Scientist: The target is RNA polymerase subunit sigma from Marinicauda salina, or possibly one domain of it: MKDRFAERLTGETPHLRRFARSLETDPDAADDLVQACLERAWRKRRLWNPRGSLRSWLFRILHREFLNARRGKGRTAETPPLDEDDMRLATGADQHDHMNCADALDAVAALPPDQRAAVSLVAFEDVSYMEAARILEIPEGTLRSRLARGRRALRDSLVAEEAPRQPQLRRVK

The starting minibinder, our first template, is: MSKKERKKLKKELKKYFNLEEVQKLLKKALKDFVFDENKTEPSGILAVIFSVYLEKEEEAKKKK

All structures and changes in binding here are computed predictions, unconfirmed by measurement.

What happens with F33T, T40I, E41D and E57D together? Binder F33 rests on the target's V122, A123 and R151, and E57 forms a salt bridge with target R21. Loop residues T40 and E41 have no lasting partners.

Colleague: Predicted affinity falls sharply, and no reliable binding pose emerges. Losing the aromatic ring may matter, but the mutations can't be separated.

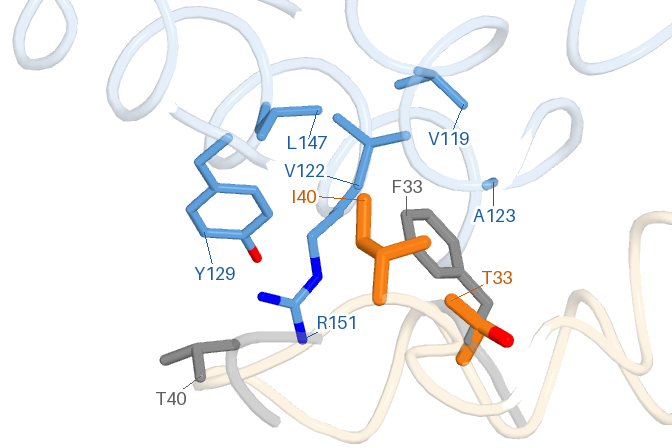
F33T and T40I near target V122, A123, Y129 and R151, with old side chains gray, new ones orange and target residues blue. These views use one predicted model apiece and draw its polar contacts as dashes; only those that persist from model to model count as bonds in the text.

Scientist: What about L26R? That leucine, in the binder's second helix, lies against target A104.

Colleague: It ranks far lower. The arginine only grazes target L105, and binder K27 and L30 lose contact with target L158. A long, charged side chain probably suits this nonpolar patch poorly.

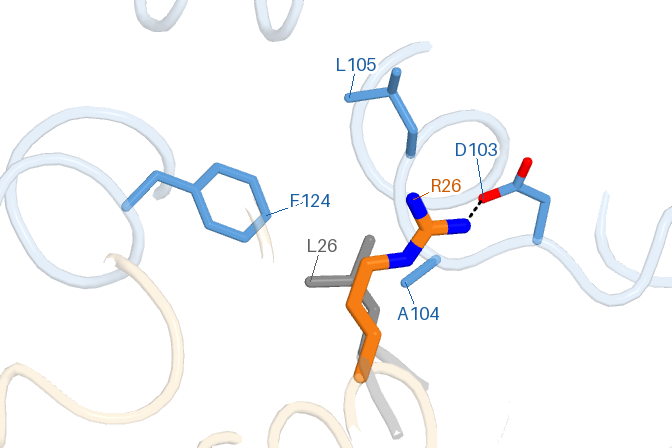
L26R beside target D103, A104, L105 and F124.

Scientist: One turn along, L30 nestles among the target's A104, L154 and L158. How does L30K fare?

Colleague: Predicted affinity falls steeply, and the model can't place the binder with confidence. Burying a charge among those hydrophobic residues is likely costly.

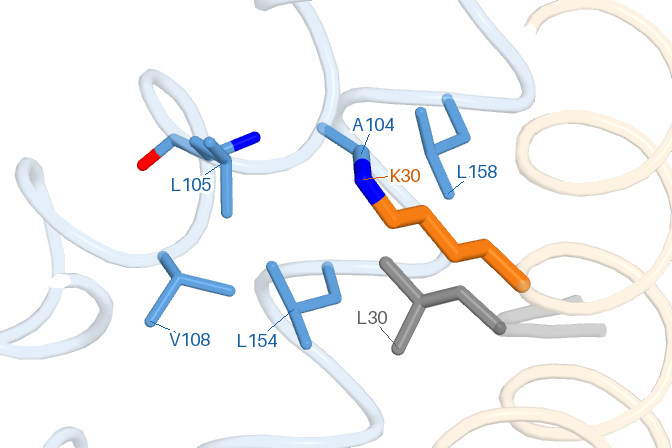
L30K with target A104, L154 and L158.

Scientist: And K31N? The lysine touches target L158 and pairs with target E162.

Colleague: The ranking barely moves, so the template stays. Asparagine still reaches L158 but loses the salt bridge, which suggests that charge pair adds little.

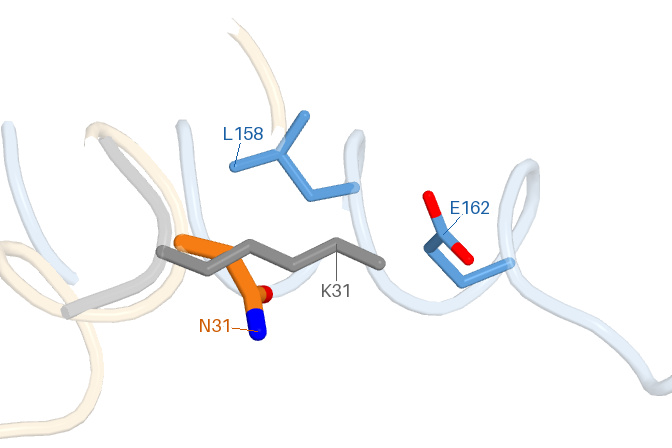
K31N next to target L158 and E162.

Scientist: Binder K27 also leans on target L158, and bridges to E161. What does K27A do?

Colleague: Predicted affinity holds about level, and lysine is retained. The alanine meets target M99 instead, while binder Q23 and L26 pick up target C101. This salt bridge looks dispensable too.

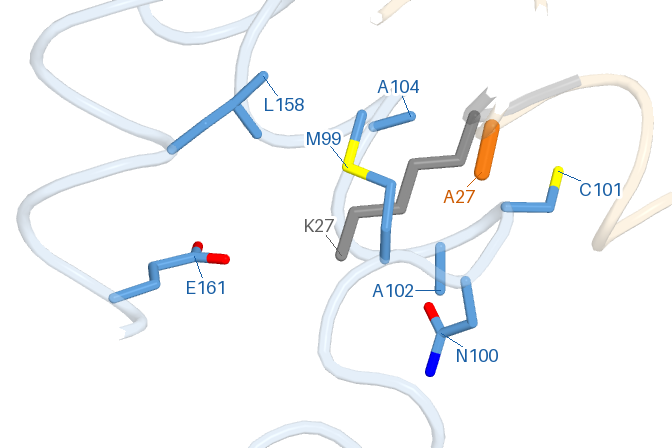
K27A with target M99, C101, L158 and E161.

Scientist: Suppose we combine K31G, F33Q, P42K and G44R. K31 contacts target L158 and E162, and F33 covers V122, A123 and R151. In the binder's loop, P42 sits against target D126, which G44 just brushes.

Colleague: That variant ranks much lower. G31 hardly reaches L158, Q33 keeps only A123, and K42 has no stable partner. R44 forms a salt bridge with D126, but binder R6 loses its own. Reduced packing and a helix-loosening glycine could both contribute.

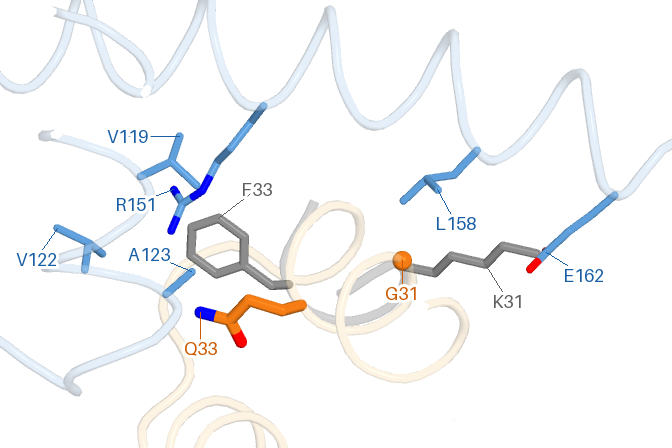
F33Q and K31G near target V122, A123, R151, L158 and E162.

Scientist: How about D36N, E37H, K39N and F50E? In the loop, D36 skims target R151, E37 pairs with R155, and K39 skims Y129. F50, in the binder's third helix, fits among target R18, R21, S22, L105 and F124.

Colleague: A large fall in predicted affinity follows. N36 changes little, H37 loses the salt bridge, and N39 hydrogen-bonds to Y129. E50 hydrogen-bonds to S22 but gives up L105 and sits near the target's negative E125. That repulsion is a plausible cause, though it isn't tested alone.

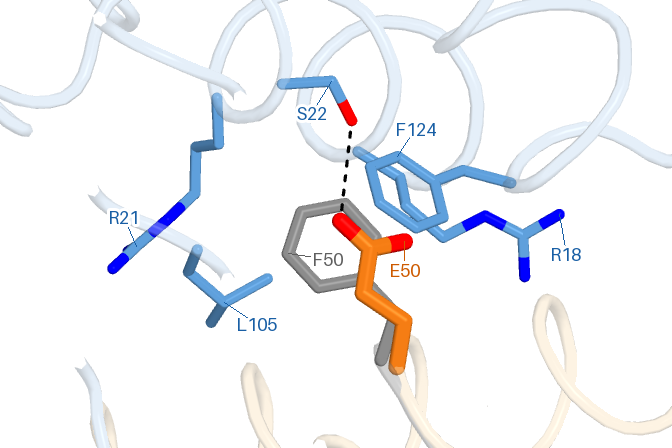
F50E among target R18, R21, S22, L105 and F124.

Scientist: What if P42H alone replaces the proline that touches target D126?

Colleague: It ranks about the same and isn't adopted. Histidine makes no persistent contact, while binder S43 reaches target A123. The proline's contact seems to count for little.

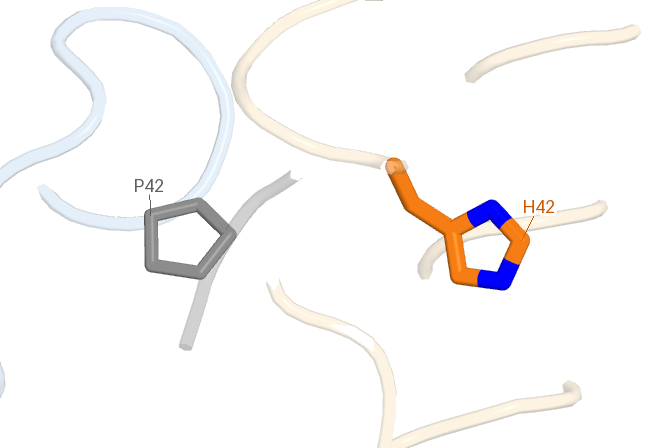
P42H, with the old binder overlaid on the new pose and no target residue close enough to draw.

Scientist: Take V34Q, F35S, L54W and K61V. V34 lies on target R151, L154 and R155, with a backbone hydrogen bond to R155, which F35 also touches. L54 contacts target R18 and R21, and K61's positive charge is close to R21.

Colleague: Predicted affinity falls. Q34 keeps the packing but loses the hydrogen bond, while S35 and V61 make no consistent contact. W54 adds target R17. The losses around R155 may outweigh that gain and the relieved repulsion.

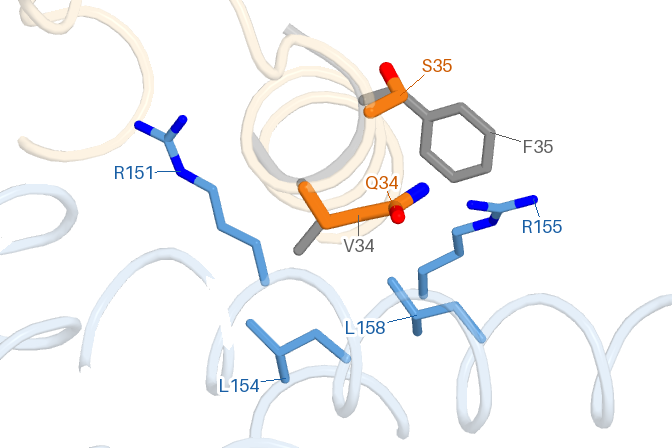
V34Q and F35S beside target R151, L154, R155 and L158.

Scientist: F50Y adds a hydroxyl to the ring between target R18, R21, S22, L105 and F124. What comes of that?

Colleague: Predicted affinity rises, and this becomes the template. Tyrosine keeps most of the packing and hydrogen-bonds to the backbone of R18 and S22. It probably suits a site with both nonpolar surface and available backbone groups. Elsewhere, binder K39 gains a backbone hydrogen bond to target Y129.

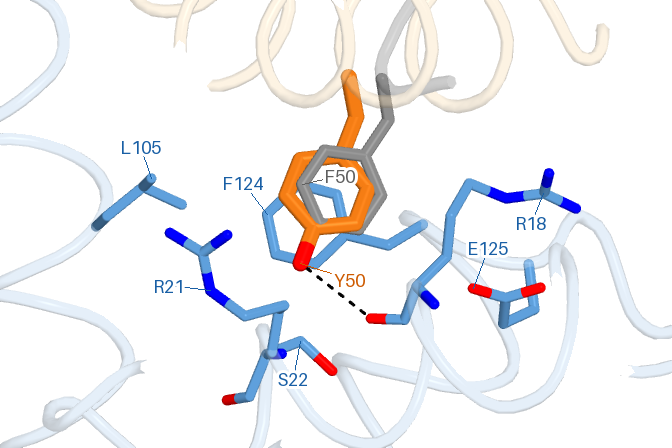
F50Y with target R18, S22, L105 and F124.

Scientist: From there, what do K28F, E41Q, P42L and Y50W give? K28 has no regular partner. E41 now touches target S128 and bonds to Y129's backbone, P42 meets target V122, and Y50 bonds to R18 and S22.

Colleague: The variant ranks lower. F28, Q41 and L42 have no sustained contacts, and binder K39 lets go of Y129. W50 still fills the site and bonds to R18, but not to S22. Either the loop's detachment or that lost bond could be responsible.

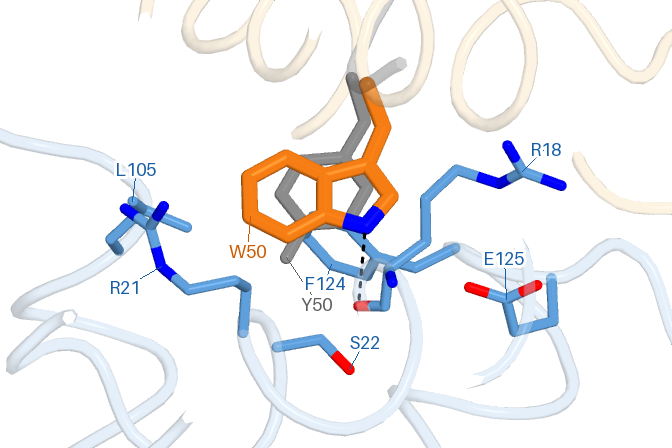
Y50W among target R18, R21, S22, L105 and F124.

Scientist: In this template, L26 rests on target L105. What about L26E?

Colleague: Predicted affinity falls a long way. The glutamate hydrogen-bonds to target A104's backbone, the binder shifts, and its Y50 loses the bonds to R18 and S22. With both charges faring badly, position 26 appears to need a hydrophobic side chain.

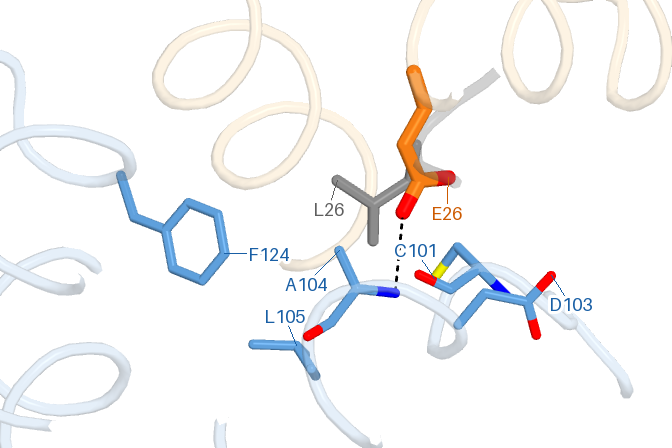
L26E near target C101, A104 and L105.

Scientist: Consider K27L, T40G, E57W and E58D. K27 now pairs with target D103, T40 brushes Y129 and R151, and E57 bridges to R21. E58 has no fixed partner.

Colleague: This ranks higher, and all four mutations enter the template. L27 lies against target M99, N100 and C101, and G40 makes a backbone hydrogen bond to Y129. W57 scarcely touches R21, but D58 forms salt bridges with R17 and R21. Together these gains apparently outweigh Y50 losing its R18 bond and L105 contact, though no single mutation can take the credit.

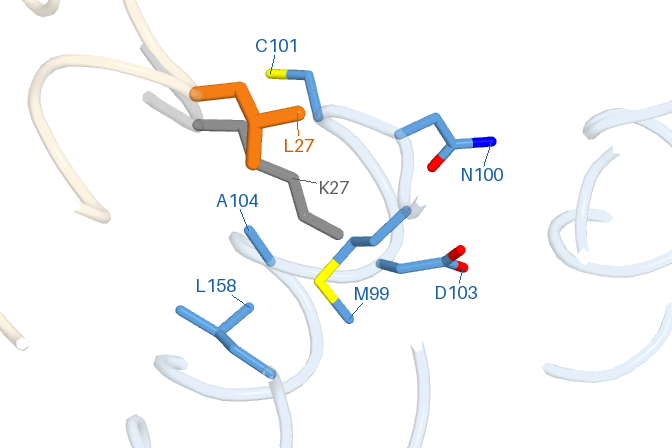
K27L with target M99, N100, C101 and D103.

Scientist: Binder K39 has a backbone hydrogen bond to target Y129. How does K39E compare?

Colleague: Predicted affinity is essentially unchanged, so lysine stays. Glutamate keeps the bond and adds contact with target R151. A backbone interaction would explain why reversing the charge matters so little.

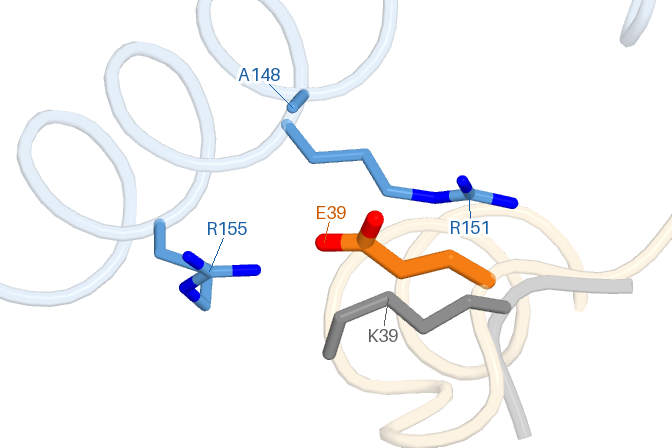
K39E near target A148, R151 and R155.

Scientist: And F33W? The phenylalanine now sits on target V119, A123 and R151, with a backbone hydrogen bond to R151.

Colleague: It ranks level with the template, which stands. Tryptophan preserves those contacts, although binder E41 loses target S128 and Y129. The site seems to accept a larger ring without rewarding it.

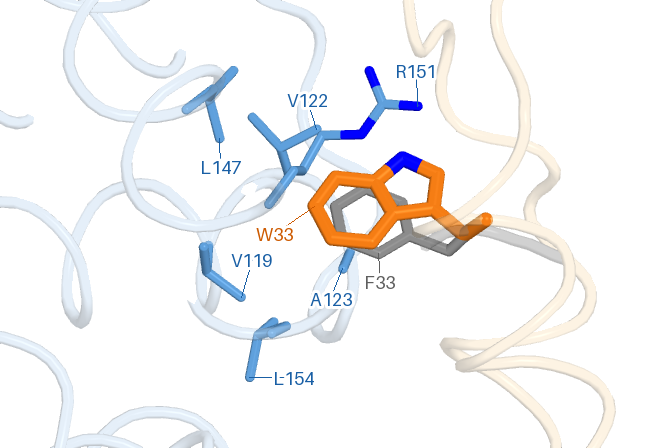
F33W among target V119, A123 and R151.

Scientist: F35 lies across target R155 and L158. What does F35D do?

Colleague: There is no clear change in rank, and phenylalanine remains. Aspartate trades that packing for a backbone hydrogen bond to target R151, while binder D58 loses its bridge to target R17. The ring at 35 appears optional.

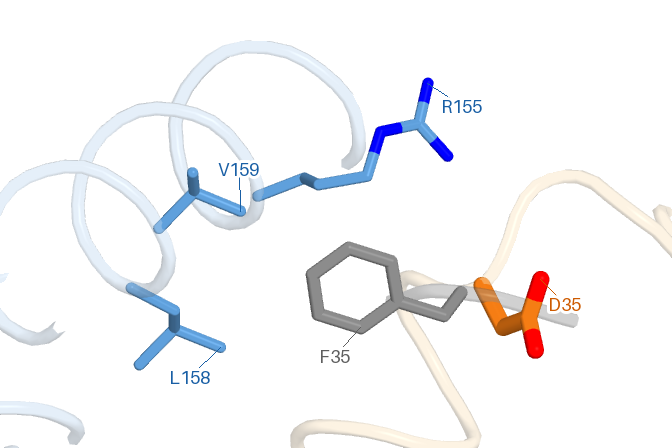
F35D beside target R155, L158 and V159.

Scientist: Which design is best overall?

Colleague: The one carrying K27L, T40G, F50Y, E57W and E58D. It ranks higher than the start and has a confidently modelled interface: MSKKERKKLKKELKKYFNLEEVQKLLLKALKDFVFDENKGEPSGILAVIYSVYLEKWDEAKKKK

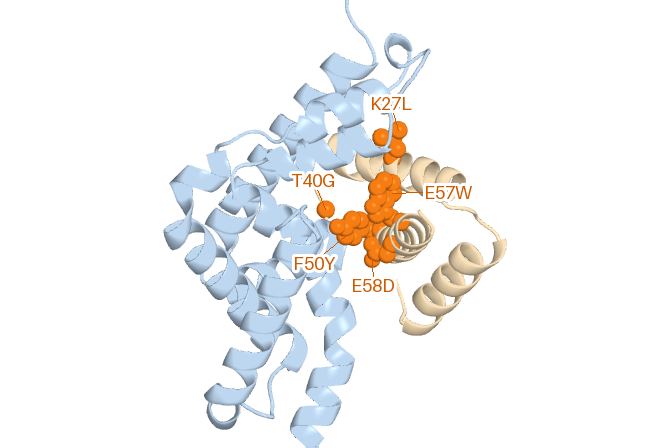
The final complex, with the target pale blue, the binder pale orange and side chains that differ from the start as orange spheres.

Scientist: So what does this target want from a binder?

Colleague: The predictions favor a hydrophobic face on the second helix, with leucines at binder positions 26 and 30 against target C101, A104, L105 and F124. An aromatic ring at 33 suits target V119, A123 and R151, and valine at 34 fits beside L154, R155 and L158. On the third helix, tyrosine is preferred at 50, against target S22 and F124.

With support only as a group, they also favor leucine at 27, glycine at 40 beside target Y129, and aspartate at 58 facing target R17 and R21, with tryptophan at 57 making little contact. Positions 31, 35, 39 and 42 each tolerate a polar replacement. Avoid either charge at 26 and lysine at 30, and be wary of an acid at 50 or of removing the ring at 33.